The target is a VRR-NUC domain-containing protein from Bacillota. Its site combines an N-terminal loop with a helical surface of aromatic, aliphatic and charged side chains.

Target sequence: MNLKYALRSEDTEQIAVIQWAQYSIARFPELKWLHHIPNGGSRNKAEAAKLKQMGVKAGVSDLCLPYPHGKYHGLYIEMKYGAGRKQDSQKIFLKDMAEAGHFVCTCYSAEEAVWVLEEYLKLQAGAEMALKNNSTLKDGNVV

Starting design, a 94-residue minibinder: GYSPEEVERLVEAAMEAAREEYPELAERPEAAEEAERELREGLREAETPEDVERVVFIRSSNLGREPDEAFEGDPQEEIEKAKRVVERVLEAAQ

Predicted complex (target, then binder):
Amino acid sequence: MNLKYALRSEDTEQIAVIQWAQYSIARFPELKWLHHIPNGGSRNKAEAAKLKQMGVKAGVSDLCLPYPHGKYHGLYIEMKYGAGRKQDSQKIFLKDMAEAGHFVCTCYSAEEAVWVLEEYLKLQAGAEMALKNNSTLKDGNVV
Amino acid sequence: GYSPEEVERLVEAAMEAAREEYPELAERPEAAEEAERELREGLREAETPEDVERVVFIRSSNLGREPDEAFEGDPQEEIEKAKRVVERVLEAAQ
């Protein structure tokens, strides 16, 4: 298949997660505030420098749900697809957020991310995420 | 879970509905084939109606677009298309 015409990418998977979140707000009201954290992406050097001065940070995860559930203070998801690998800055951010008490993970598909979101939103007070018995969570990273 | 026969019935319902919601799939046979394969794979692992809903919604979203194509439509309309595919599949699951 020509890569120009491939159906799936990190972007399409993330868009599907956001669309699912909008579809599911009636069931899980917290999904209203599931959001993407932009990392800049300016082509202009002056604008990129200003964004960095304004606090754009490399490595921040793609999605954040800023609501405590279970034992966790919030949720961060790094989105990947295919053979995509985390950069060092992404690994550092996830590790630091896990140590700070957030649930963190890397998801390689929209299905994995949505499963994580559903399980997180169902957590009882004090509970931990169940990290197995979901065959869609490939190479799942937690903690 | 779902038997192999039930999985095939659900895939067929999903693809029938997807072709109605995304007529452009007729011009994109490789995209339709990939979507069908991914639906089958996800539905084989589904254990609950919620799992079915998740798989079908996700894999029916944005079938009418290239991955890097700018979004020009109404986002809510795309959600409604995927919702209608889900509804057709859940009816078939009864």

Nothing here has been made or measured; all structures and outcomes are computed. Residues belong to the binder unless assigned to the target.

## Variant 1

Q: Is R54F+R59H predicted to bind more tightly or more loosely than the starting design?

A: Far more loosely. In helix 4, Arg54 forms a salt bridge with target Glu118, and Arg59 with target Glu13 and Glu111. The variant has no reliable pose, plausibly because this acidic surface loses two positive partners.

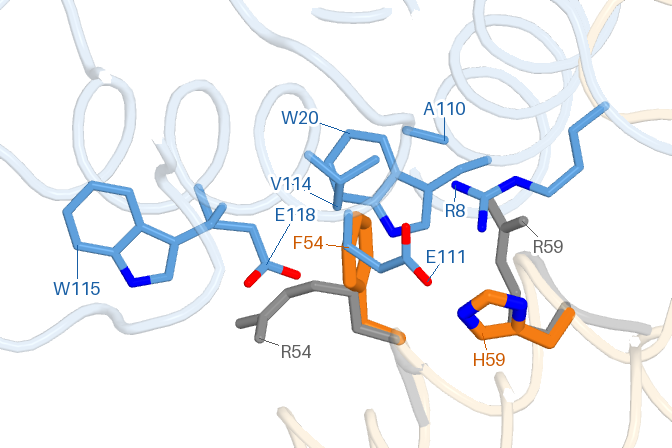
R54F+R59H overlaid on the earlier pose near target Glu111 and Glu118, with old side chains gray, new ones orange and target residues blue. These views use one predicted model apiece and draw its polar contacts as dashes; the description keeps to bonds found in a majority of the models.

## Variant 2

Q: How would E30L+E34K change the modelled interaction?

A: It would weaken it. In helix 3, Leu30 loses the contact with target Met1. Lys34 still touches target Leu7 but also meets target Arg8, a possibly unfavorable like charge. The pose shifts.

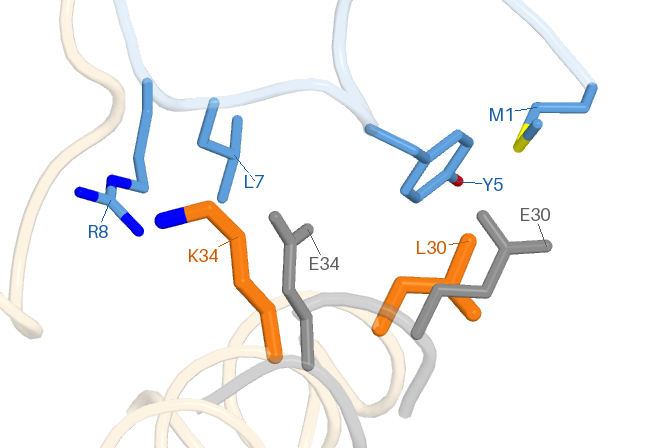
E30L+E34K beside target Met1, Tyr5, Leu7 and Arg8.

## Variant 3

Q: How does A31M+F57Y affect the computed bound state?

A: It is greatly destabilised, leaving no dependable pose. Ala31 rests against target Leu7, and Phe57 against target Gln19, Trp20 and Tyr23. Either snug spot may lack room for a larger side chain.

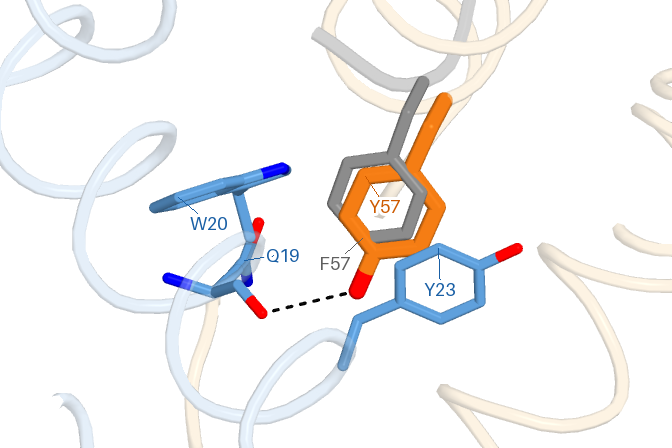
F57Y with target Gln19, Trp20 and Tyr23.

## Variant 4

Q: Is R59M+V86F expected to increase affinity?

A: No; a large decrease is expected, and the pose is uncertain. Methionine cannot form Arg59's salt bridges, a likely cost, though enlarging Val86 in helix 5, which only grazes target Tyr23, may contribute.

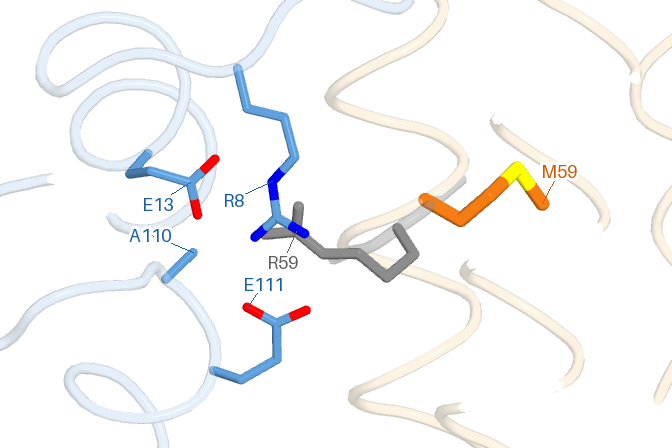
R59M near target Arg8, Glu13 and Glu111.

## Variant 5

Q: Is N62A+E66V a stronger or weaker predicted binder than the running best?

A: Neither; it is about equivalent. Asn62's hydrogen bond to target Gln19 disappears, but Arg65 supplies one, perhaps compensating. Loop position 66 only brushes the target either way. The starting design stays.

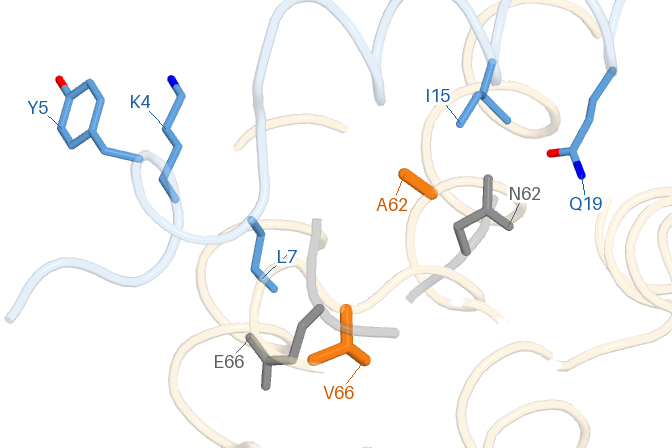
N62A+E66V near target Lys4, Leu7 and Gln19.

## Variant 6

Q: Is E66F+K83R predicted to bind more tightly or more loosely?

A: More tightly, so it becomes the running best. Phe66 packs against target Lys4, which glutamate hardly reached, while Arg83 keeps lysine's contact with target Tyr23. The ring's broad surface may help, but neither substitution is tested alone.

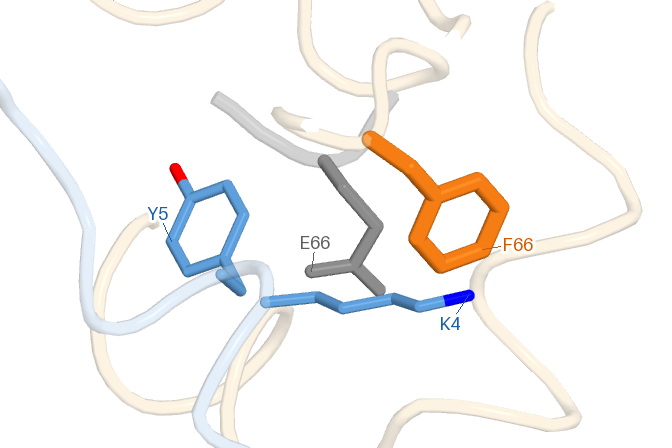
E66F beside target Lys4 and Tyr5.

## Variant 7

Q: How would F71N+I79Q change the modelled interaction?

A: It would weaken it greatly. Loop residue Phe71 covers target Ile15, and Ile79 in helix 5 lies against target Gln19, Gln22 and Tyr23. The polar replacements keep only the Tyr23 contact, suggesting that hydrophobic packing matters here.

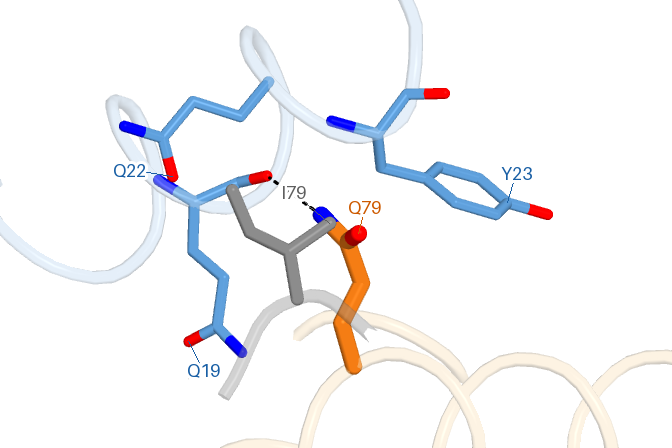
I79Q with target Gln19, Gln22 and Tyr23.

## Variant 8

Q: What does A31M+I79N do to the computed bound state?

A: It strongly destabilises it. Met31 touches target Leu7 where alanine touched target Tyr5, and Asn79 only skims isoleucine's three partners. Position 79 again seems to need a nonpolar side chain, although A31M also shares in an earlier loss.

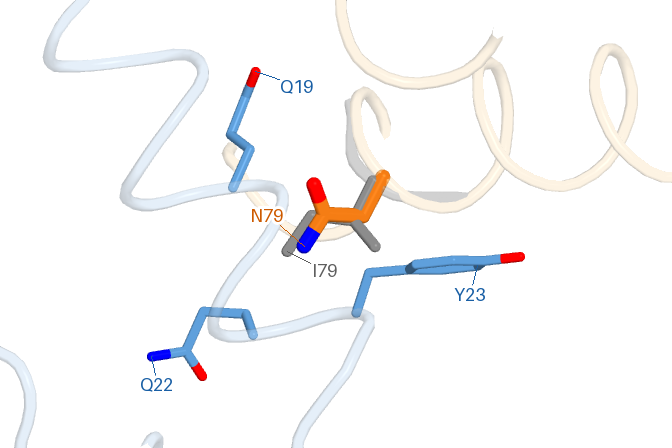
I79N facing target Gln19, Gln22 and Tyr23.

## Variant 9

Q: Is E53G+F66N expected to increase affinity?

A: No; a decrease is expected. Gly53 gives up packing and a hydrogen bond with target Tyr23, and may loosen helix 4. Asn66 loses the ring's contact with target Lys4.

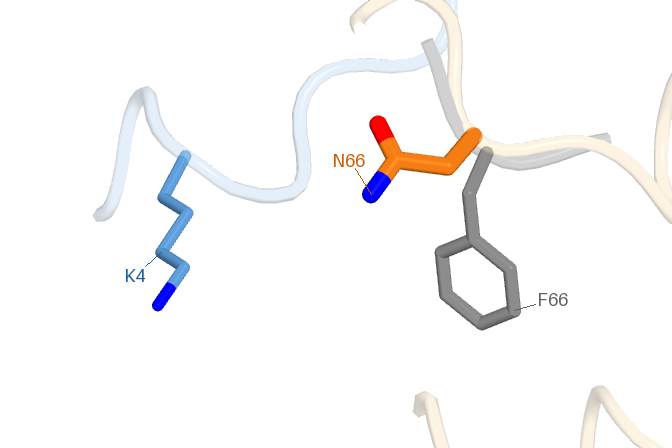
F66N near target Lys4.

## Variant 10

Q: Which better describes E30S+S61M: a stronger predicted binder or a weaker one?

A: A weaker one. Ser30 loses a faint contact with target Tyr5. Met61 presses on target Gln19, and its bulk may displace helix 4, since Ile58 trades target Val114 for target Ala16.

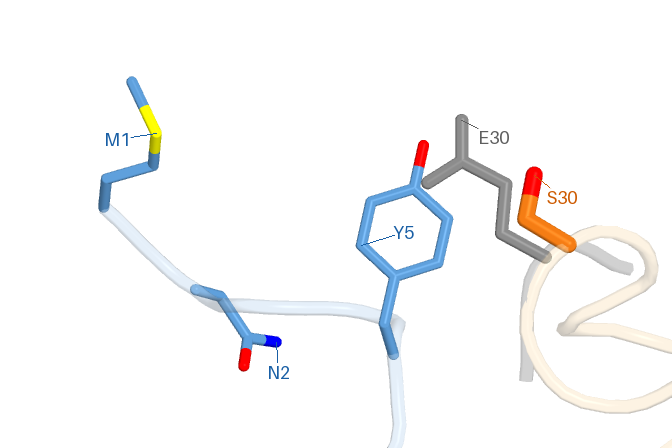
E30S near target Met1, Asn2 and Tyr5.

## Variant 11

Q: Does the model have E27K+E45G binding more tightly or more loosely?

A: More tightly, and both substitutions are kept. These positions, in helices 2 and 3, make no lasting target contact before or after, so direct contacts cannot explain the gain. Elsewhere, Ala31 and Phe66 reach target Leu7, and Asn62 hydrogen-bonds to target Thr12's backbone.

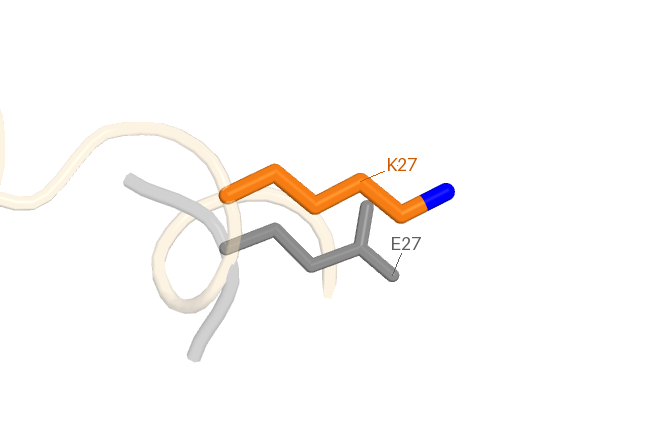
E27K, with no target residue close enough to draw.

## Variant 12

Q: How would E50D+E53P change the predicted interaction?

A: It would weaken it sharply. The shorter Asp50 loses the salt bridge to target Arg27. Pro53 loses contact with target Tyr23 and probably distorts helix 4.

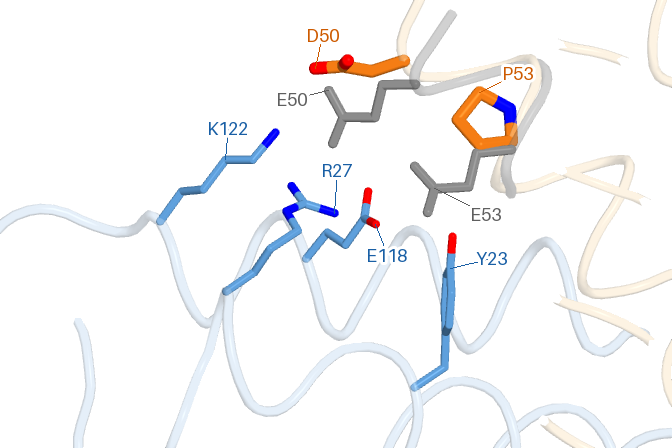
E50D+E53P near target Tyr23, Arg27 and Lys122.

## Variant 13

Q: How would you characterise the impact of E30N+R59Y on the modelled complex?

A: The bound state is destabilised. Asn30 leaves target Tyr5, and Tyr59 retains none of arginine's contacts. All three replacements of Arg59 accompany losses, which points to a need for its reach and charge.

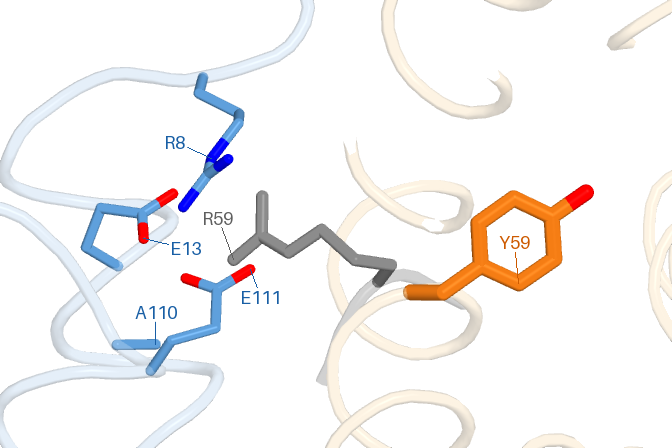
R59Y near target Arg8, Glu13 and Glu111.

## Variant 14

Q: Is R54H+S61D expected to raise affinity?

A: No; a drop is expected. His54 still touches target Val114, but its link to target Glu118 becomes a hydrogen bond, probably weaker than the salt bridge. Asp61 keeps serine's hydrogen bond to target Gln19 but leaves target Ala16.

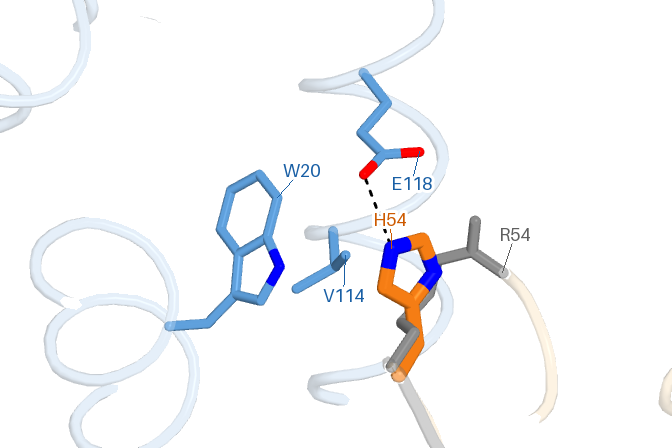
R54H with target Trp20, Val114 and Glu118.

## Variant 15

Q: Is I58V+A92V a stronger or weaker predicted binder?

A: A stronger one, and it becomes the running best. Val58 releases target Val114 but keeps target Ala110 and Glu111; position 92 stays off the interface. Arg28 and Ala31 gain hydrogen bonds to the backbone of target Leu3 and Lys4, respectively. The smaller valine may let the binder settle differently.

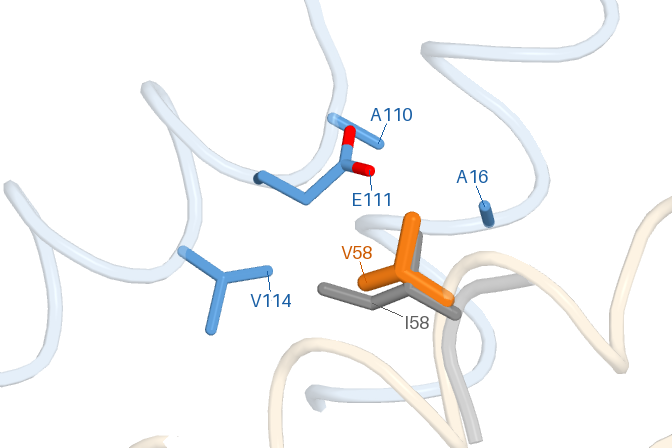
I58V among target Ala16, Ala110, Glu111 and Val114.

## Variant 16

Q: Is F66V+P67Q predicted to bind more tightly or more loosely?

A: More loosely. Val66 swaps target Tyr5 and Ala6 for target Leu7, while Gln67 loses proline's packing against target Met1, Leu3 and Leu7. Both newly gained backbone hydrogen bonds vanish, suggesting that these rings help position the target's loop.

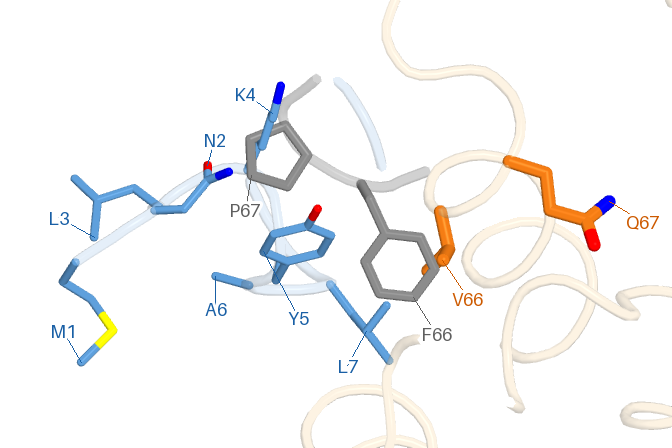
F66V+P67Q along target Met1 to Leu7.

## Variant 17

Q: How would E38T+V58L change the computed interaction?

A: It would weaken it considerably. Thr38 in helix 3 cannot keep the salt bridge to target Arg8. Leu58 adds contacts with target Ala16, Trp20 and Val114, yet the same two backbone hydrogen bonds disappear, perhaps through crowding. More contact need not mean a better fit.

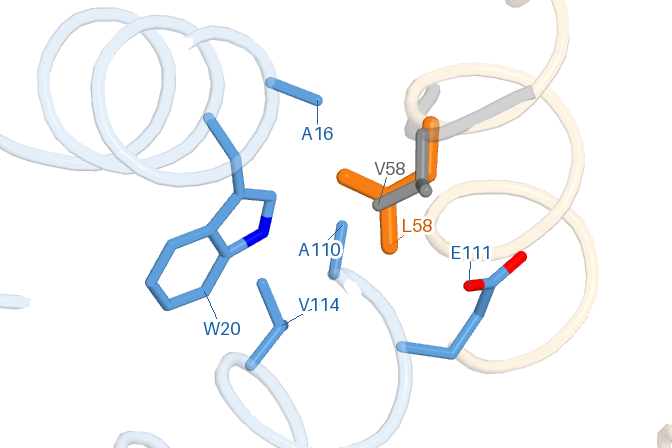
V58L among target Ala16, Trp20, Ala110, Glu111 and Val114.

## What this target wants

The best design carries E27K+E45G+I58V+E66F+K83R+A92V. It has a confidently modelled interface and is predicted to bind far better than the starting design.

Final sequence: GYSPEEVERLVEAAMEAAREEYPELAKRPEAAEEAERELREGLRGAETPEDVERVVFVRSSNLGRFPDEAFEGDPQEEIEKARRVVERVLEVAQ

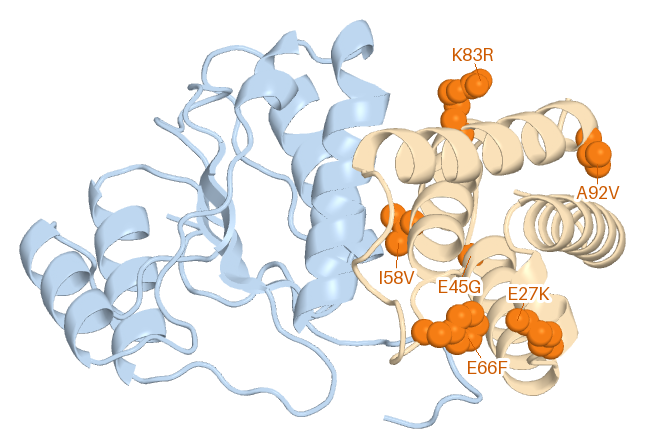
The final complex, with the target pale blue, the binder pale orange and changed side chains as orange spheres.

Because substitutions come in pairs, each position's role is inferred. The predictions favor nonpolar packing: Phe57 and Ile79 around target Gln19 and Tyr23, Phe71 on target Ile15, and Phe66 and Pro67 on the target's N-terminal loop. They also favor long, complementary charges: Arg54 and Arg59 for the target's glutamates, and Glu38 and Glu50 for target Arg8 and Arg27. Glu53 suits target Tyr23, and Glu30 suits target Tyr5.

Compact side chains do best in the models at Ala31, Val58 and Ser61. The predictions argue against enlarging these, making the hydrophobic contacts polar, removing salt bridges, or placing glycine or proline at position 53 in helix 4.